The target is a lipocalin-like domain-containing protein from Cytophagales. Its site consists mostly of strands bearing aliphatic residues, tyrosines and a few acidic side chains, together with adjoining loops.

Target sequence: MKYVLTLLAAILLAACAKKQDVTPDPATTVAGTYPLTYVRSDSAGIKLYEYNLPYTAGSNTLSGTLTARRDSAAVIFLTQTIKATGYSDQTSVIGSVRLQSNGSGYDMYMSNQKIGTADGTTLNIDEQQTDPATGTVYRDRITGRKAQ

Starting nanobody: EVQLVESGGGLVQPGGSLRLSCAASRFYRYFLGTYWVRQAPGKGLEWVSEIQFFEDDTKYPDSVKGRFTISRDNAKNTLYLQMNSLRPEDTAVYYCAAVGFRLLRRDDDPPGFYRGQGTLVTVSS

Structure prediction before any mutation:
Amino acid sequence: MKYVLTLLAAILLAACAKKQDVTPDPATTVAGTYPLTYVRSDSAGIKLYEYNLPYTAGSNTLSGTLTARRDSAAVIFLTQTIKATGYSDQTSVIGSVRLQSNGSGYDMYMSNQKIGTADGTTLNIDEQQTDPATGTVYRDRITGRKAQ
Amino acid sequence: EVQLVESGGGLVQPGGSLRLSCAASRFYRYFLGTYWVRQAPGKGLEWVSEIQFFEDDTKYPDSVKGRFTISRDNAKNTLYLQMNSLRPEDTAVYYCAAVGFRLLRRDDDPPGFYRGQGTLVTVSS
């Protein structure tokens, strides 16, 4: 009788401790679908395009999403989908992104290079790449806001 | 990979007309902006027309306004430049150009800007 009560108390304490200690990991916090709100691309410092999304003029609409899927506690897998009136949707793999706390959210890294930030509501990409064939520097800015 | 191929250039008399075509060989589906530019002998590049994905936004510099018309056939992925009332100063190599969406981390789509090899237009008697 006495040992049964002691064992039950230990089980109940472990269950309470697990509930109190369960905090969403970074990838769980960031995972989801983020409708795009902004895109911009620059080549050699010259703006190629800039849109607030979704964007409609006349009968044509441009829109898109970022999708973050949890791979592990601190790693998400990003994909991008772009939608335009009269065209099939284009989906591309961005790849695996490591999340590192920055106090108010997370910095996003690919291959040890910071590509943006995420906080579970907004996902921002701001990445500069150099084309090794031409030396041209590209800068891409993408913002998505998680659907509620 | 995307290639842009211009065609329709040639020799034409002053006052004549030509229609240039630009075909995309393969796609990252939507060009957000498409352009014609030209380079006259011994001169720099000059922009001569623009059409955006949102097609009612065509633009021209004063040098060609009223004589040149850009258009696009989305079903064929083809851009056109109709050039009327041609003048000797319109003699140039004409290039089509396009801006597409950049798909981040796509190894097979590094630039968001594409340009063809050009087609020569000669306006002479």
């Amino acid at each position: 009788m006495k040992y049964v009560l002691t064992l039950l108390a230990a089980i109940l304490l472990a269950a309470c401790a697990k509930k109190q200690d369960v905090t969403p990991d970074p990838a769980t916090t960031v995972a989801g679908t983020y409708p795009l709100t902004y895109v911009r691309s620059d080549s050699a410092g010259i703006k190629l395009y800039e849109y607030n999304l979704p964007y409609t003029a006349g009968s044509n609409t441009l829109s898109g999403t970022l999708t973050a899927r949890r791979d592990s506690a601190a790693v998400i897998f990003l994909t991008q989908t772009i939608k335009a009136t009269g065209y099939s949707d284009q989906t591309s793999v961005i790849g695996s992104v490591r999340l590192q706390s920055n106090g108010s959210g997370y910095d996003m890294y690919m291959s040890n290079q910071k590509i943006g930030t995420a906080d579970g509501t907004t996902l921002n990409i701001d990445e500069q790449q150099t084309d090794p064939a031409t030396g041209t520097v590209y800068r891409d800015r993408i913002t998505g806001r998680k659907a509620q | 990979e995307v290639q842009l191929v211009e065609s329709g250039g040639g020799l034409v008399q002053p006052g004549g007309s030509l229609r240039l075509s630009c075909a995309a060989s393969r796609f990252y589906r939507y060009f957000l902006g498409t352009y014609w530019v030209r380079q006259a002998p011994g001169k720099g590049l000059e922009w001569v027309s623009e059409i955006q994905f949102f097609e009612d936004d065509t633009k021209y510099p004063d040098s060609v306004k009223g004589r040149f018309t850009i258009s696009r056939d989305n079903a064929k992925n083809t851009l056109y430049l109709q050039m009327n009332s041609l003048r000797p100063e319109d003699t140039a190599v004409y290039y089509c150009a396009a801006v597409g969406f950049r798909l981040l981390r796509r190894d097979d789509d590094p630039p968001g800007f594409y340009r063809g090899q050009g087609t020569l237009v000669t306006v002479s008697s």

Numbering is sequential along each chain and follows no antibody scheme. Every structure and binding outcome here is computed, not measured. Changed residues always belong to the binder, and each design is built from the best design so far and compared with it.

The first design puts leucine in place of both Arg102 and Arg105 in CDR3. Arg102 forms a salt bridge with target Asp140 and contacts Tyr49 and Tyr138; Arg105 grazes target Val93 and Gln129. These changes are predicted to impair binding and are dropped. No reliable pose emerges, so blaming the lost positive charges is only a guess.

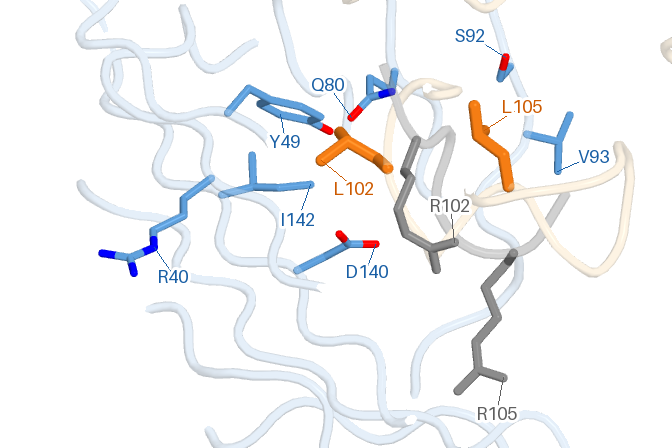
Leucines in place of Arg102 and Arg105 near target Tyr49, Val93 and Asp140, with old side chains gray, new ones orange and target residues blue. These views use one predicted model apiece and draw its polar contacts as dashes; the text counts only contacts that most of the models share.

Next come histidine in place of Tyr30 (CDR1), which rests on target Ile82, Ala84 and Tyr87, and arginine in place of Gly100 (CDR3), which brushes target Tyr49. Predicted affinity probably stays level, and neither change is kept. Both new residues make only faint contact, but the pose shifts, and new hydrogen bonds elsewhere may compensate.

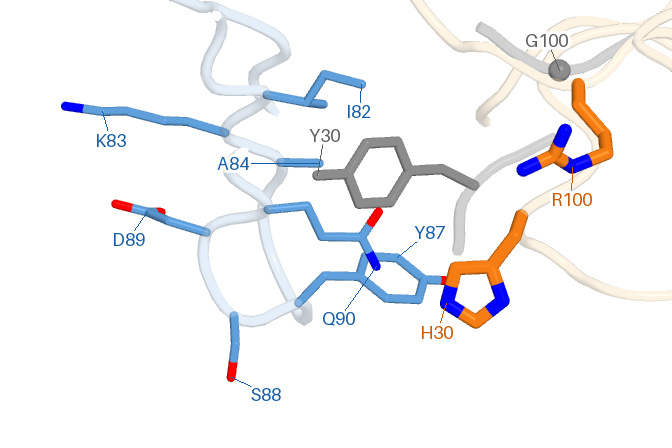
Histidine in place of Tyr30 and arginine in place of Gly100, with target Ile82, Tyr87 and Gln90.

In CDR3, serine goes in place of Leu103, which contacts target Ile82 and Ser92, and tryptophan in place of Pro111, which contacts target Tyr138. The computed consequence is no real difference, so the starting design stays. Serine makes no lasting contact, while tryptophan reaches target Asp131 and Tyr138, perhaps offsetting that loss.

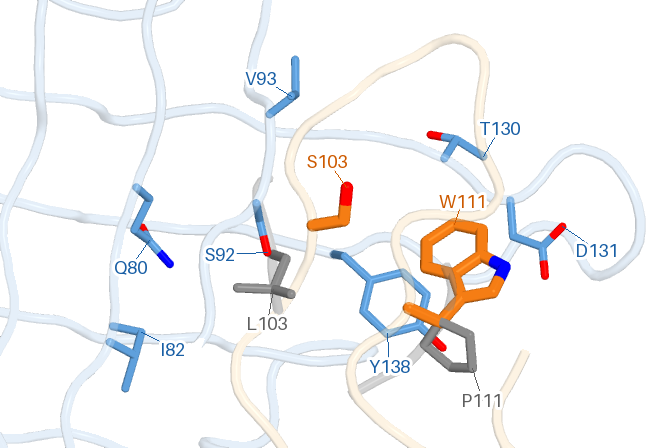
Serine in place of Leu103 and tryptophan in place of Pro111, with target Ile82, Ser92, Asp131 and Tyr138.

Another design has isoleucine in place of Tyr30 and methionine in place of Leu103, both of which lie against target Ile82. The modelled interaction is greatly strengthened, and both changes are carried forward. Ile30 keeps the tyrosine's partners and adds target Gln90; Met103 keeps the leucine's and adds target Gln80, Gln90 and Thr91. These nonpolar side chains probably fit the surface more fully, though neither can be credited alone.

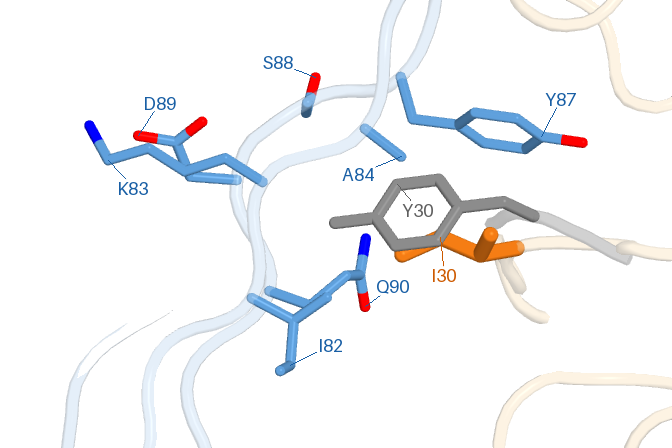
Isoleucine in place of Tyr30, with target Ile82, Ala84, Tyr87 and Gln90.

Now consider tryptophan in place of Tyr28 (CDR1) and glutamine in place of Phe54 (CDR2). Tyr28 contacts target Tyr87, Ser88 and Gln90; Phe54 covers a patch including target Tyr51, Tyr55 and Leu62. Binding is estimated to diminish, and the pair is dropped. Tryptophan retains only Tyr87, losing a hydrogen bond to the Ser88 backbone, and glutamine leaves Tyr51 and Leu62. Either loss could be responsible.

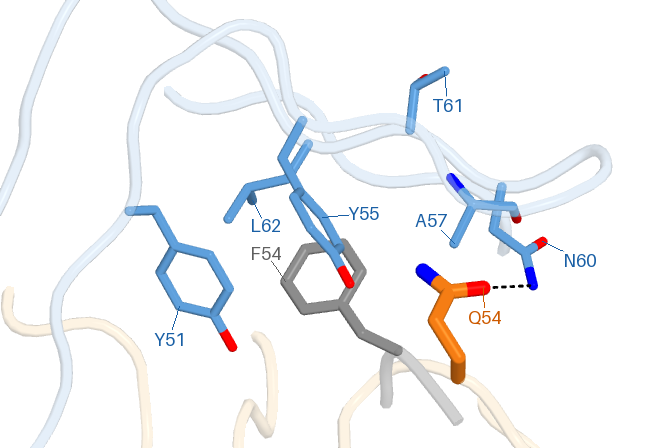
Glutamine in place of Phe54, with target Tyr51, Tyr55, Ala57 and Leu62.

Leucine in place of Phe54, on that same patch, is paired with glycine in place of Arg105, which now touches target Ile94 and forms a salt bridge with Glu127. The predicted outcome is a gain, making this the best design so far. Leu54 holds target Tyr51, Tyr55 and Leu62, Gly105 hardly makes contact, and binder Asp56 and Asn74 gain hydrogen bonds to the target backbone. Leucine may preserve the useful hydrophobic contact while letting nearby loops settle, although glycine's flexibility could also contribute.

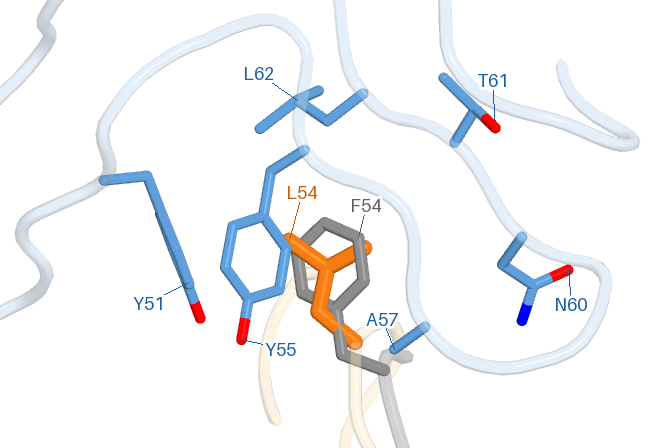
Leucine in place of Phe54, with target Tyr51, Tyr55 and Leu62.

The next design places arginine in place of Glu55 (CDR2), which skims target Ala57, and glutamate in place of Leu104 (CDR3), which nestles against target Ile94, Ile125, Asp140 and Ile142. These changes severely impair predicted binding and are discarded. Arg55 finds target Glu50, Tyr51 and Tyr55, but Glu104 loses the leucine's packing and its backbone hydrogen bonds to target Gln80 and Ser92. A carboxylate probably sits poorly among isoleucines and beside an aspartate.

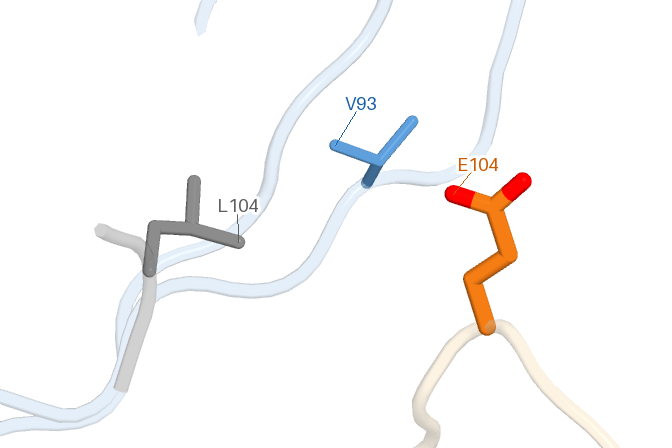
Glutamate in place of Leu104 near target Val93, with the old binder laid onto the new pose.

Valine in place of Arg29 (CDR1), which grazes target Tyr87, comes with leucine in place of Val99 (CDR3), which contacts target Leu48. Computed affinity probably stays level, and neither is kept. Val29 remains peripheral and Leu99 adds target Tyr49, possibly balancing the contacts that binder Tyr28 loses with target Tyr87 and Ser88.

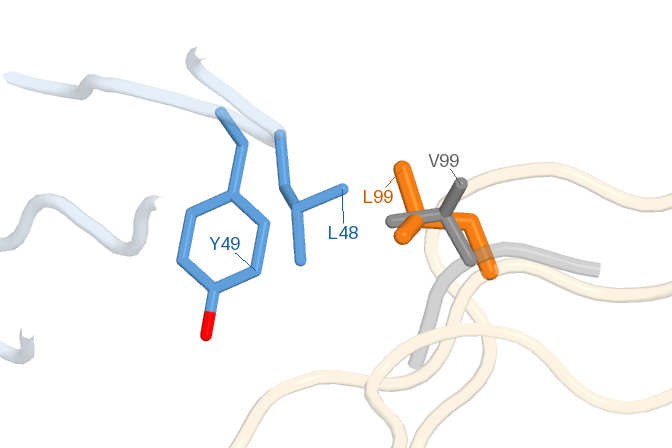
Leucine in place of Val99, with target Leu48 and Tyr49.

In CDR1, serine goes in place of Tyr28, which lies along target Tyr87, Ser88 and Gln90, and valine in place of Phe31, whose backbone hydrogen-bonds to Tyr87. The modelled consequence for binding is a loss, so both are dropped. Val31 keeps that bond, while Ser28 only brushes Gln90. Reduced packing may matter, but the valine cannot be cleared.

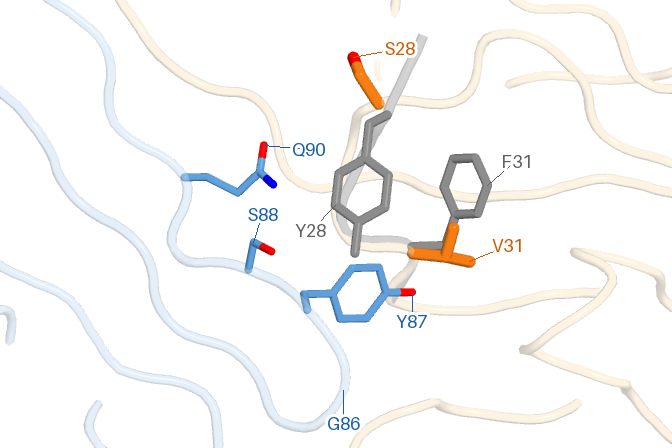
Serine in place of Tyr28 and valine in place of Phe31, with target Tyr87, Ser88 and Gln90.

Take methionine in place of Phe31, bonded to target Tyr87, and histidine in place of Leu54, seated on target Tyr51, Tyr55 and Leu62. The predicted interaction is badly undermined, and the pair is discarded. Met31 keeps the backbone bond, but His54 touches only target Ala57. As with glutamine, a more polar side chain seems ill suited to this patch.

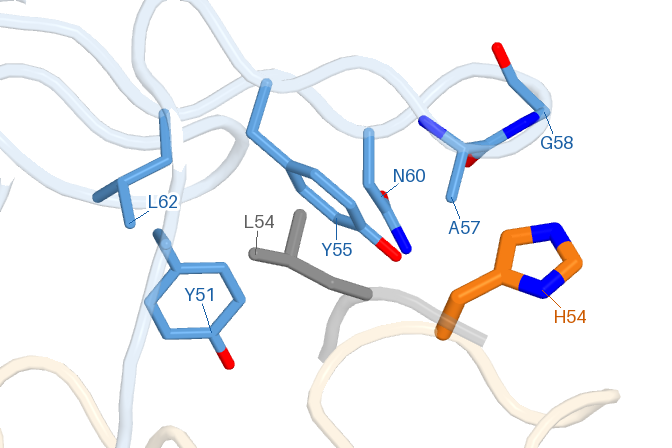
Histidine in place of Leu54, with target Tyr51, Tyr55, Ala57 and Leu62.

Another design has valine in place of both Arg29 and Phe31, each beside target Tyr87. Binding is estimated to diminish, and neither is kept. Their own contacts are unchanged and do not explain the result. Since Val29 appeared earlier without net cost, suspicion falls on Val31, which might alter the loop's shape.

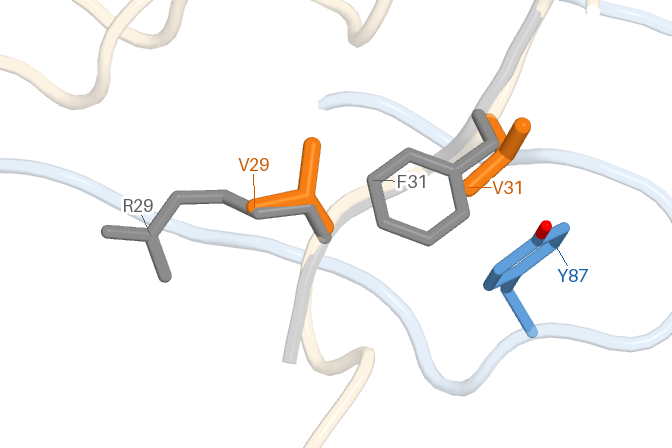
Valines in place of Arg29 and Phe31, with target Tyr87.

Threonine in place of Ile30, which meets target Ile82, Ala84, Tyr87 and Gln90, accompanies aspartate in place of Gly112 (CDR3), which skims target Leu48 and Tyr138. The computed outcome is a large loss, and both are dropped. Thr30 hydrogen-bonds to Gln90 but leaves Ile82; Asp112 finds no stable partner. Lost nonpolar contact may contribute, though His30 also left Ile82 without net cost, so the aspartate may matter too.

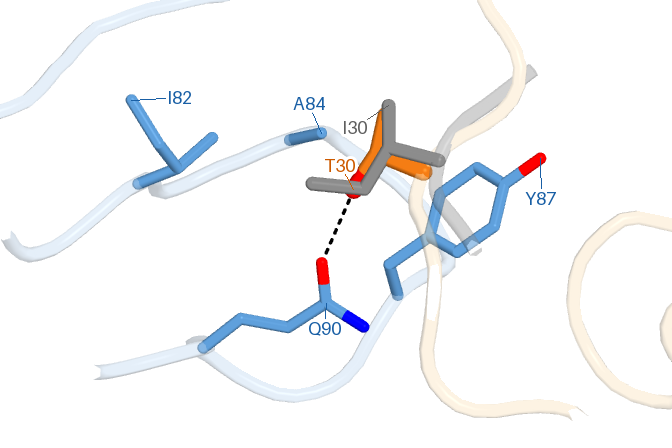
Threonine in place of Ile30, with target Ile82, Ala84, Tyr87 and Gln90.

Next are phenylalanine in place of Leu32 (CDR1), which touches target Tyr49, and isoleucine in place of Leu104, on the target's isoleucine cluster. These changes sharply impair predicted binding and are discarded. Phe32 adds target Tyr51 and Leu62; Ile104 keeps its packing but loses the backbone hydrogen bonds. Branching nearer the backbone may disturb those bonds, or the phenylalanine may crowd CDR2.

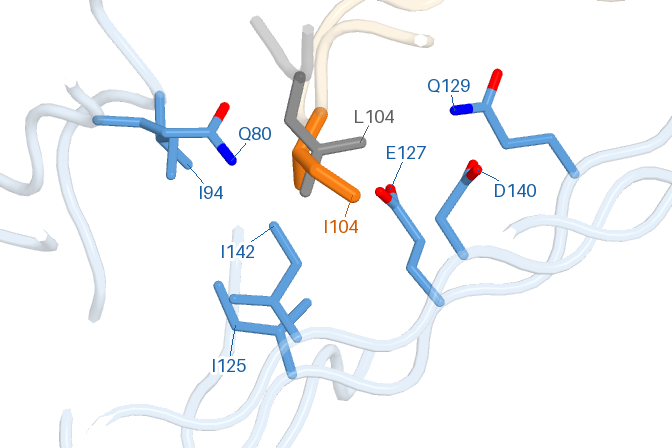
Isoleucine in place of Leu104, with target Gln80, Ile94, Ile125 and Ile142.

Threonine in place of Tyr28, beside target Tyr87, Ser88 and Gln90, is paired with leucine in place of Phe101 (CDR3), which spans target Val39, Tyr49, Leu62 and Ile82. Modelled affinity probably sinks below the best design so far, which stays. Thr28 has only a backbone hydrogen bond to Gln90, and Leu101 misses Val39 and Leu62. The smaller side chains may simply cover too little.

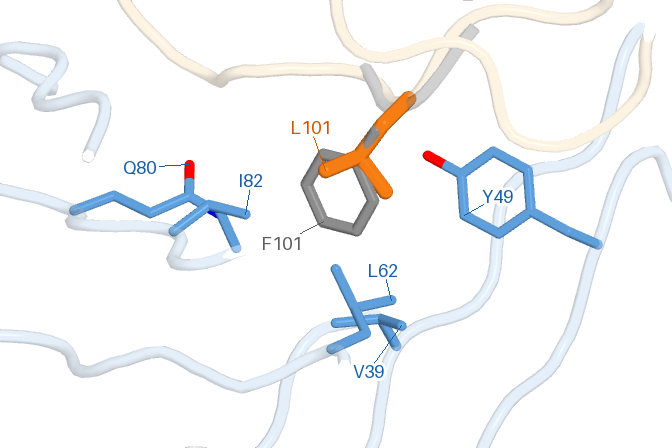
Leucine in place of Phe101, with target Val39, Tyr49, Leu62 and Ile82.

Consider arginine in place of Asp56 (CDR2), which hydrogen-bonds to the backbone of target Gly58, and asparagine in place of Arg102, which engages target Tyr49, Tyr138 and Asp140. The predicted interaction is severely undermined, and neither change is kept. The pose shifts, Arg56 lies on target Tyr55, and Asn102 retains only its backbone bond to Tyr49. Losing the salt bridge is a plausible cause, consistent with the first design.

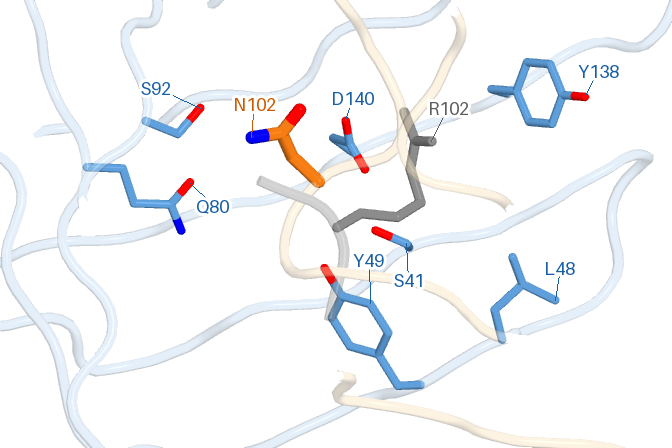
Asparagine in place of Arg102, with target Tyr49, Tyr138 and Asp140.

The best design overall carries Ile30, Leu54, Met103 and Gly105. Its interface is modelled with confidence, and it is predicted to bind far better than the start.

Final sequence: EVQLVESGGGLVQPGGSLRLSCAASRFYRIFLGTYWVRQAPGKGLEWVSEIQFLEDDTKYPDSVKGRFTISRDNAKNTLYLQMNSLRPEDTAVYYCAAVGFRMLGRDDDPPGFYRGQGTLVTVSS

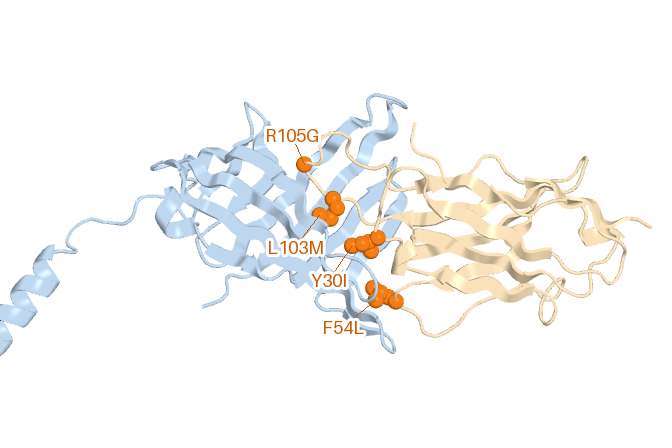
The final complex, with the target pale blue, the binder pale orange and side chains that differ from the start as orange spheres.

The predictions favor well-fitted nonpolar side chains, though the paired changes leave each individual preference an inference. Binder Ile30 and Met103 cover target Ile82 and Gln90, Leu54 covers target Tyr51, Tyr55 and Leu62, and Leu104 meets the target's isoleucine cluster while its backbone makes hydrogen bonds. Aromatic rings at binder positions 28, 53 and 101 supply broad contact, Phe31 seems worth retaining, and Arg102 provides a positive charge opposite target Asp140.

The predictions disfavor designs with polar residues at binder position 54, threonine at 30, valine at 31, glutamate or isoleucine at 104, smaller residues at 28 and 101, or no arginine at 102. What they favor is hydrophobic coverage that leaves the backbone hydrogen bonds and the Asp140 salt bridge intact.